# Nanobody variants against a thioredoxin family protein

The target is a thioredoxin family protein from Alphaproteobacteria: MIKTFAFLFLSCVAQPAVADRILLMAEEEGCYWCDQWTFEIGAIYSKTTEGQSAPLKRYDLHAGPPPDITLAMPVNFTPTFMLIQDGVEVGRIEGYPGSNFFWGLLDQLIQQAPAVISSEG

The starting nanobody, numbered sequentially along its chain: QVQLVETGGGLVQAGGSLRLSCAASGRTISDYNIAWFRQAPGTEREFVALILVNGNAFYADSVKGRFVISRDNDKNMAYLQMNSLKSEDTAIYYCGAAPARRIRFPGSPSSYDYWGQGTQVTVSS

This is the structural model for those sequences.
């Protein structure tokens, strides 16, 4: 009888299906609409359902995106927001169109993203 | 390629109603956000309404509460119900389509890849 096998299933508690989805924000110094987003949305983003589902990660456009992320196309606007699932871009919002549009557009991207896939074999 | 054709424009008295249709062909609109813009003589195209693939709708302040945008993916159609029309609503109305996975400045005509030829709406006093 192997005790390690039995105690491994104390951890049968399903893990929350989060972690591998982020909202990647390309920004740059002097970007007016980046500053507007930061002021209006950025301060509260982590407290929202959207922010918990897709935590924010920022990068400087001129430094290039984080390694291990595959973008669907070049980034030519700041701010640009890309929904990344498992390191792959699944949709984007190019520009900041104000808070009403932003939330609705982000919700669509999240709803249209592939379901989080757990490794079950 | 998506081809769009607007119909349903015409002459209507102030306070009246009109329903515009946007018929799409070439591709299903199920992967596209659909918008209505309008253009009065001597002006640029002005954002009116947007409907996302998931059914969420957005409106310019000047039309909120009077206009309703909708879509029927099975019929490959989008619609703009215009109520309580005012003379200021007189314009050529255009439907536009943009891919749902790449959302750009929704209030800007440059964000839409496909356009119809427009339909005239004229609101008389």
């Amino acid at each position: 009888m192997i005790k390690t096998f039995a105690f491994l299933f104390l951890s049968c508690v399903a893990q929350p299906a989060v972690a591998d989805r982020i909202l990647l924000m390309a920004e740059e110094e002097g970007c007016y609409w980046c500053d507007q987003w930061t002021f209006e949305i950025g301060a509260i983003y982590s407290k929202t359902t959207e922010g918990q589902s897709a935590p924010l990660k920022r990068y400087d456009l001129h430094a290039g995106p984080p390694p291990d992320i595959t973008l669907a196309m070049p980034v030519n606007f700041t701010p640009t927001f890309m929904l990344i699932q498992d390191g792959v871009e699944v949709g984007r919002i190019e520009g900041y169109p104000g808070s009403n549009f932003f939330w609705g557009l982000l919700d669509q991207l999240i709803q249209q993203a592939p379901a989080v896939i757990s490794s079950e074999g | 390629q998506v081809q769009l054709v607007e119909t349903g424009g015409g002459l209507v008295q102030a306070g009246g109603s009109l329903r515009l249709s946007c018929a799409a062909s070439g591709r299903t609109i199920s992967d596209y956000n659909i918008a209505w813009f309008r253009q009065a003589p001597g002006t640029e195209r002005e954002f009116v309404a947007l409907i996302l693939v998931n059914g969420n709708a957005f409106y310019a302040d000047s039309v909120k509460g009077r206009f309703v945008i909708s879509r029927d993916n099975d019929k490959n159609m989008a619609y703009l119900q215009m109520n309580s029309l005012k003379s200021e609503d007189t314009a050529i109305y255009y439907c536009g389509a943009a891919p749902a996975r790449r959302i750009r400045f929704p209030g800007s005509p440059s964000s839409y890849d496909y356009w119809g030829q427009g339909t005239q709406v004229t609101v008389s006093s």

All structures and binding effects described here are computed, and none has been measured.

## CDR3 beside the target's strand

Problem: Good or bad for predicted binding: the nanobody mutation I103P?

Solution: Bad. The starting design remains the reference. Its Ile103 forms backbone hydrogen bonds with the target's Arg92 and Glu94 and packs against target residues Ile93, Leu105 and Leu109. Proline keeps only the Glu94 bond and the Leu105 contact. It has no backbone NH to donate, which probably explains the broken pairing with Arg92.

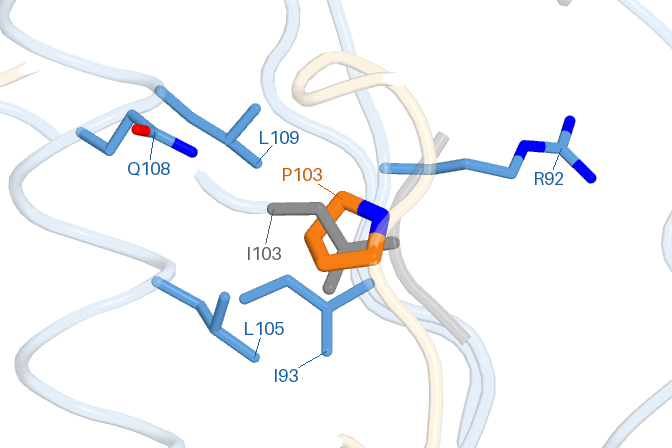
I103P near the target's Arg92, Ile93 and Leu105, with the old side chain gray, the new one orange and target residues blue. In every panel, a dashed line is a polar contact in that particular model; a bond that most other predictions lack is treated as absent in the text.

## CDR2 and the target's helix

Problem: Would L50Y be a gain or a loss for modelled binding?

Solution: A gain, and this variant becomes the reference. Leu50 rests on the target's Phe101, whereas tyrosine reaches the target's Leu105, which the binder's Leu52 stops touching. The binder's Ala100 also gains a backbone hydrogen bond to the target's Gln108. A larger ring may cover this hydrophobic helix face better.

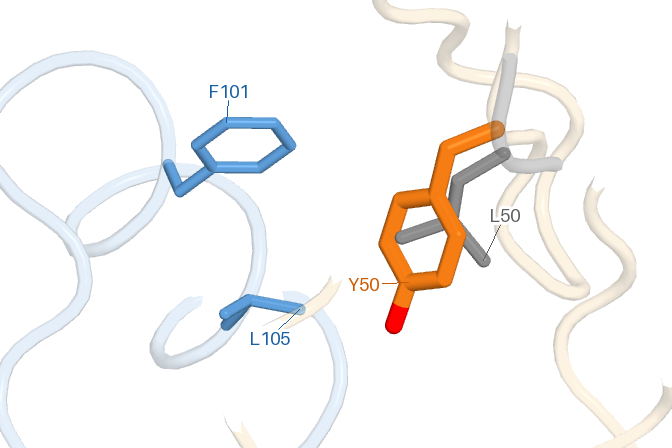
L50Y beside the target's Phe101 and Leu105.

Problem: Is predicted binding worse or better with V53F?

Solution: Far worse. Val53 makes a backbone hydrogen bond to the target's Gln108, but with phenylalanine the nanobody finds no reliable placement on the target. The ring may be too bulky where the backbone comes so close to the helix, though no contacts can confirm this.

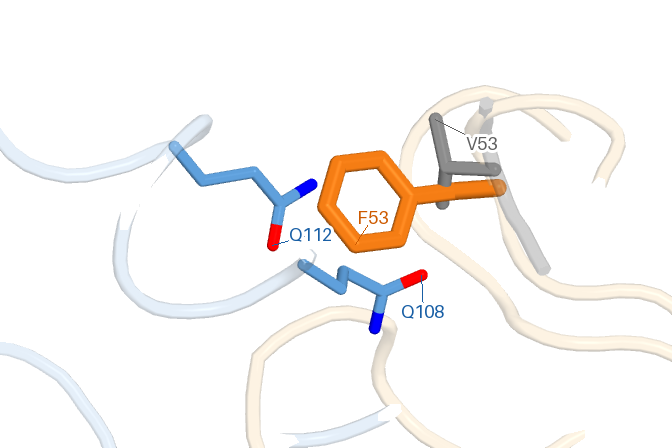
V53F laid onto the earlier design's pose, near the target's Gln108 and Gln112.

## The start of CDR3

Problem: In the computational model, does A100W tighten or loosen the complex?

Solution: It tightens the complex, and Trp100 is carried forward. Alanine offers a backbone hydrogen bond to the target's Gln108. Tryptophan trades this for packing against target residues Val90, Leu109 and Gln112, and the binder's Leu52 regains the target's Leu105. The broad indole appears to bridge strand and helix, a span beyond alanine's reach.

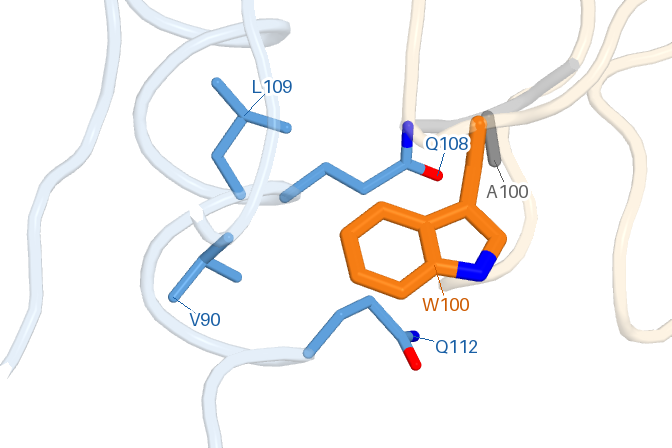
A100W among the target's Val90, Gln108, Leu109 and Gln112.

Problem: Where does the R102H variant stand relative to the reference in predicted binding?

Solution: About level, so Arg102 stays. Both side chains lie against the target's Met73, Arg92 and Glu94. Histidine replaces the salt bridge to Glu94 with a hydrogen bond, and the binder's Tyr50 picks up the target's Phe101. A full positive charge seems dispensable when packing and a polar link remain.

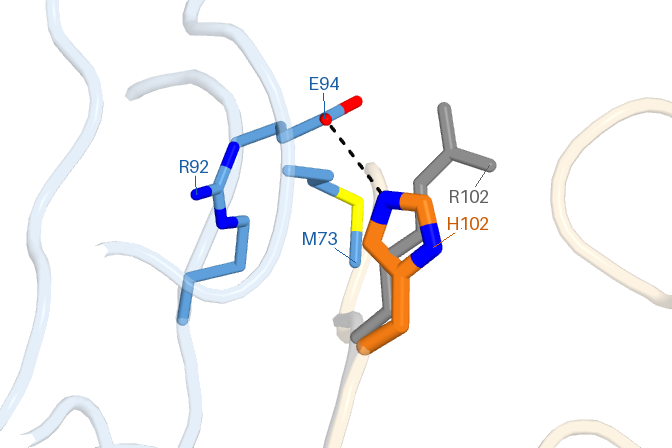
R102H beside the target's Met73, Arg92 and Glu94.

Problem: Is the W100L variant expected to bind more tightly or more loosely than the reference?

Solution: Much more loosely. Leucine keeps tryptophan's contact with the target's Gln112 but loses Val90 and Leu109. CDR2 shifts too: Tyr50 gains the target's Phe101, Leu52 moves from the target's Leu105 to Gly104, and Asn54 loses its hydrogen bond to the target's Gln111. Hydrophobicity alone seems insufficient without the indole's reach and flat shape.

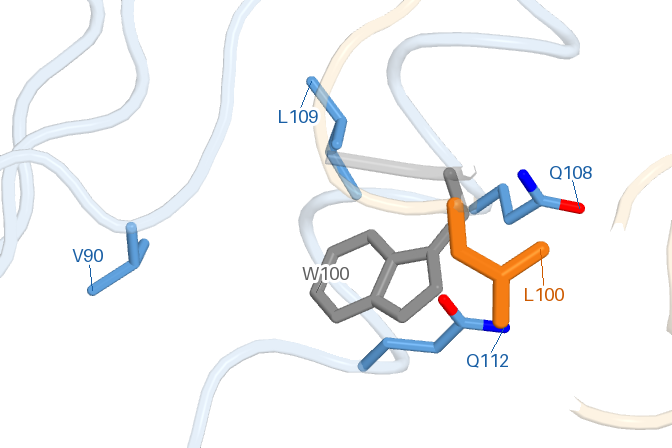
W100L with the target's Val90, Leu109 and Gln112.

## Along the CDR3 loop

Problem: Is P106Y good or bad for binding in the model?

Solution: Very bad. Pro106 sits against the target's Phe101, and the tyrosine variant yields no trustworthy bound structure. Proline may hold the loop in shape, or tyrosine may simply not fit. The contacts cannot separate these explanations.

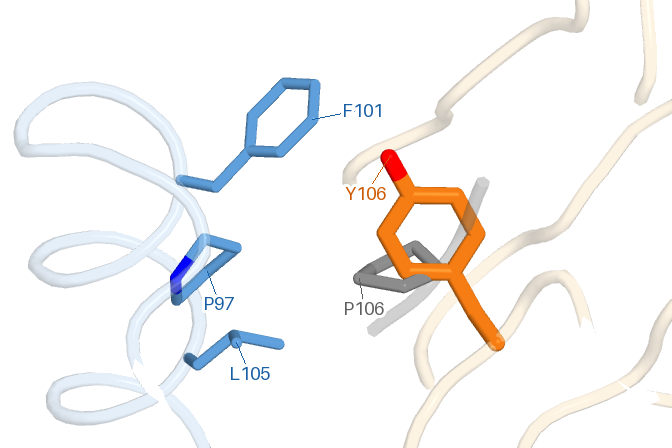
P106Y near the target's Pro97, Phe101 and Leu105.

Problem: Would I103Y be a predicted gain or loss?

Solution: A large loss. Tyrosine preserves isoleucine's backbone pairing and its packing on the target's Ile93 and Leu105, while exchanging Leu109 for Pro97 and Phe101. Meanwhile the binder's Phe105 loses the target's Pro97, and Tyr50 moves from the target's Leu105 to Phe101. The ring may be crowding its own neighbors out of useful positions.

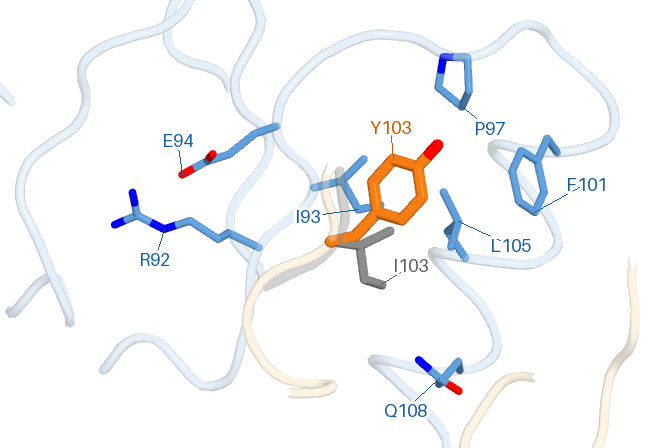
I103Y among the target's Ile93, Pro97, Phe101 and Leu105.

Problem: Is modelled binding worse or better with I103Q?

Solution: Better, and this is the new reference. Glutamine keeps the backbone bonds to the target's Arg92 and Glu94 and still touches Leu105, but gives up Ile93 and Leu109. The binder's Tyr50 and Phe105 both gain the target's Phe101, while Leu52 moves from the target's Leu105 to Gly104. Glutamine's own contacts do not explain the improvement, although a slim, flexible chain may let its neighbors settle.

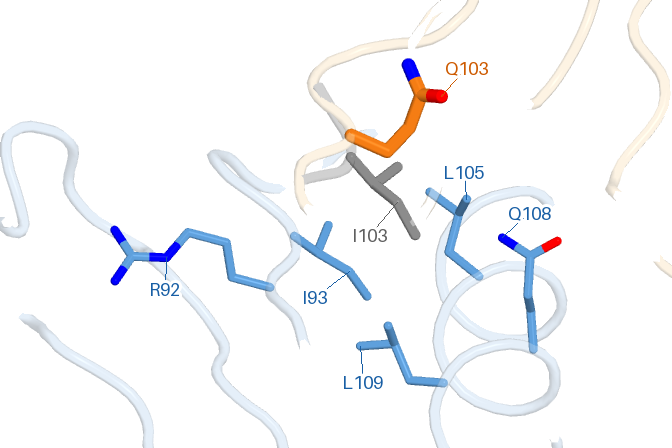
I103Q near the target's Arg92, Ile93, Leu105 and Leu109.

Problem: Does F105Y tighten or loosen the computed complex?

Solution: Neither, as predicted binding is about the same, and the binder keeps Phe105. Either ring packs against the target's Pro97 and Phe101. The added hydroxyl finds no hydrogen-bond partner on the target, so the ring probably does the work.

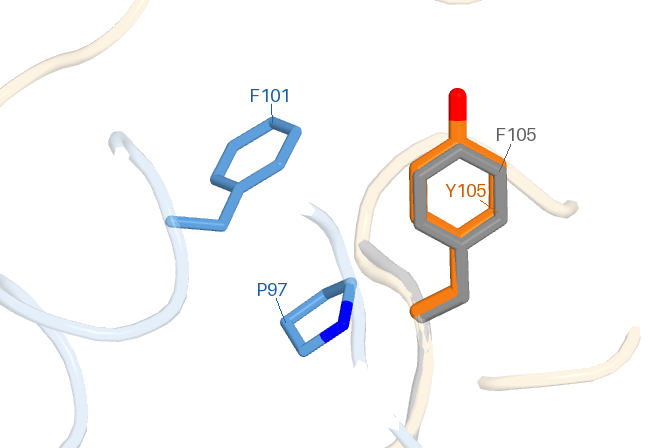
F105Y against the target's Pro97 and Phe101.

Problem: Where do the predictions place the W100F variant relative to the reference?

Solution: Behind it. Phenylalanine retains the target's Leu109 and Gln112 and adds Gln108, but loses tryptophan's contact with Val90. The smaller ring seems to cover the helix without reaching the strand. Of the residues tried here, only tryptophan touches both.

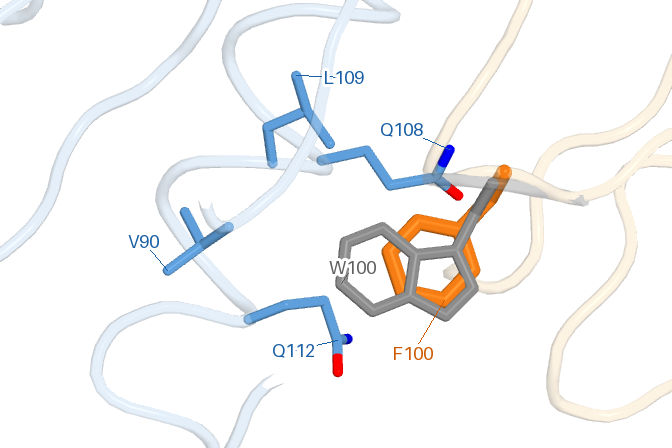
W100F among the target's Val90, Gln108, Leu109 and Gln112.

Problem: Is the Q103F variant predicted to bind more tightly or more loosely than the reference?

Solution: Far more loosely. Phenylalanine matches glutamine's backbone pairing and its contact with the target's Leu105, yet the binder's Tyr50 loses Leu105. Tyrosine at 103 has that same side effect, suggesting that an aromatic ring here competes with Tyr50 for room on the helix.

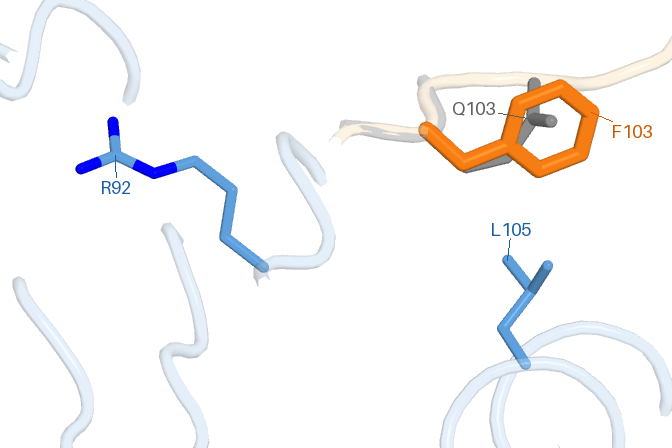
Q103F beside the target's Arg92 and Leu105.

## CDR2 and CDR3 around the helix and strand

Problem: Good or bad for expected binding: Y50D?

Solution: Very bad. Tyr50 covers the target's Phe101 and Leu105, while aspartate makes no lasting contact with the target. The binder's Leu52 shifts from the target's Gly104 to Leu105, and Pro106 also reaches Leu105, without making up the loss. A short, charged side chain probably suits this hydrophobic patch poorly.

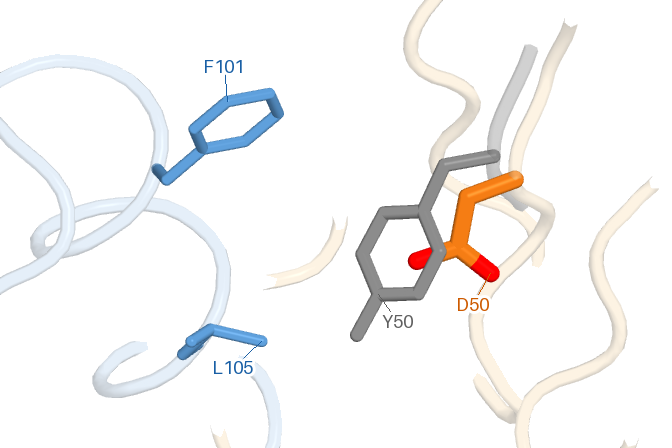
Y50D near the target's Phe101 and Leu105.

Problem: In the model, is R104G a gain or a loss for binding?

Solution: A large loss. Arg104 packs against the target's Glu94, which glycine only grazes, although the binder's Pro106 gains the target's Pro97 and Leu105. The contact changes look modest for such a drop. Glycine may make the loop too flexible, and removing a positive charge near Glu94 may also hurt.

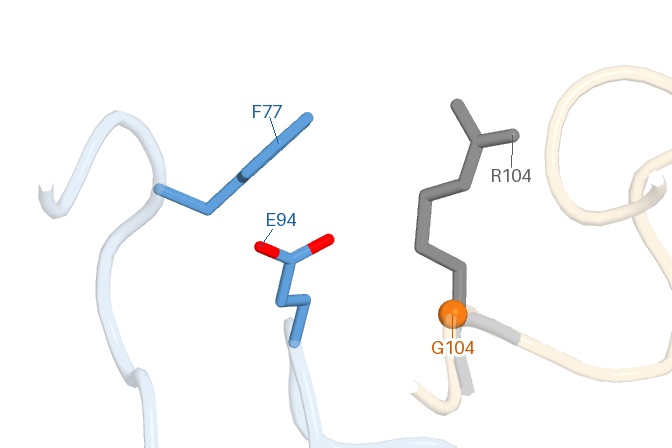
R104G near the target's Phe77 and Glu94.

Problem: Is computed binding worse or better with L52Q?

Solution: Worse, so Leu52 stays. Leucine packs on the target's Gly104 and Gln108. Glutamine keeps Gln108 and hydrogen-bonds to the Gly104 backbone. The binder's Gln103 also gains packing on the target's Ile93 and hydrogen bonds to Gln108 and the Leu105 backbone. However, Tyr50 loses the target's Phe101, and Arg102 its packing on the target's Arg92. The new polar bonds may not repay the lost packing and the cost of shedding water.

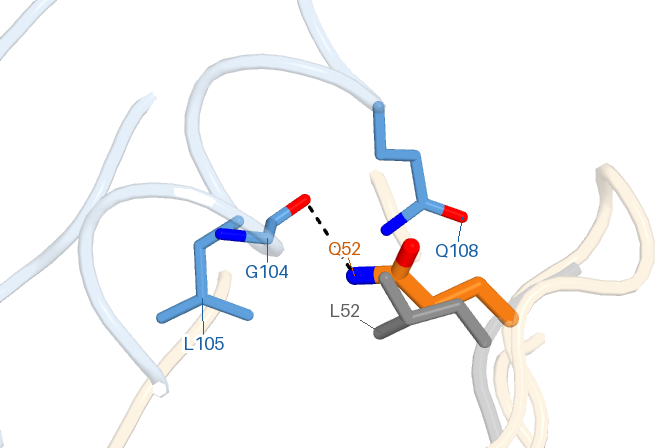
L52Q beside the target's Gly104, Leu105 and Gln108.

## The whole interface

The best design carries L50Y, A100W and I103Q. It is predicted to bind far better than the starting nanobody, and its interface is modelled with confidence.

Its sequence is: QVQLVETGGGLVQAGGSLRLSCAASGRTISDYNIAWFRQAPGTEREFVAYILVNGNAFYADSVKGRFVISRDNDKNMAYLQMNSLKSEDTAIYYCGAAPWRRQRFPGSPSSYDYWGQGTQVTVSS

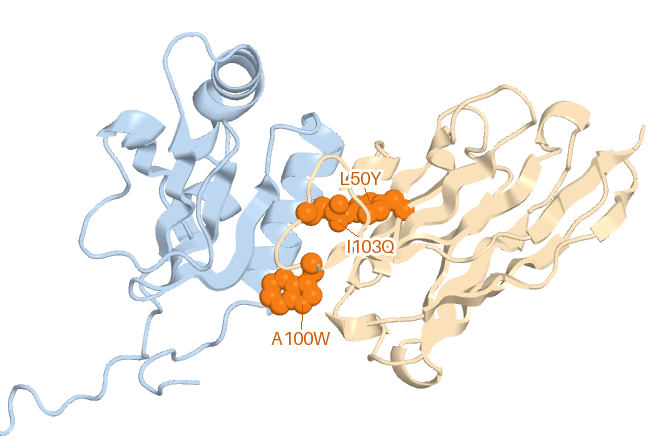
The final complex, with the target pale blue, the binder pale orange and the side chains changed by L50Y, A100W and I103Q as orange spheres.

The predictions favor a binder that pairs its CDR3 backbone with the target's strand at Arg92 and Glu94 while covering the neighboring helix. Binder position 103 does best with flexible glutamine, which preserves that pairing and apparently leaves room for its neighbors. Tryptophan is preferred at binder position 100, where it spans the target's Val90, Leu109 and Gln112. Position 50 favors tyrosine over the target's Phe101 and Leu105, with nonpolar leucine nearby at 52.

Elsewhere in the binder, the predictions support keeping Val53, Arg104 and Pro106. Position 102 accepts arginine or histidine beside the target's Glu94, and position 105 accepts phenylalanine or tyrosine against the target's Pro97 and Phe101. The binder's Asn33, Asn54, Phe47 and Phe58 also contact the helix, but their importance is untested.

The changes the predictions disfavor are proline or aromatic rings at binder position 103, bulky rings at 53 and 106, leucine or phenylalanine in place of Trp100, aspartate at 50, glutamine at 52 and glycine at 104. Extra contacts alone do not ensure better predicted binding, particularly when they displace a neighbor's packing.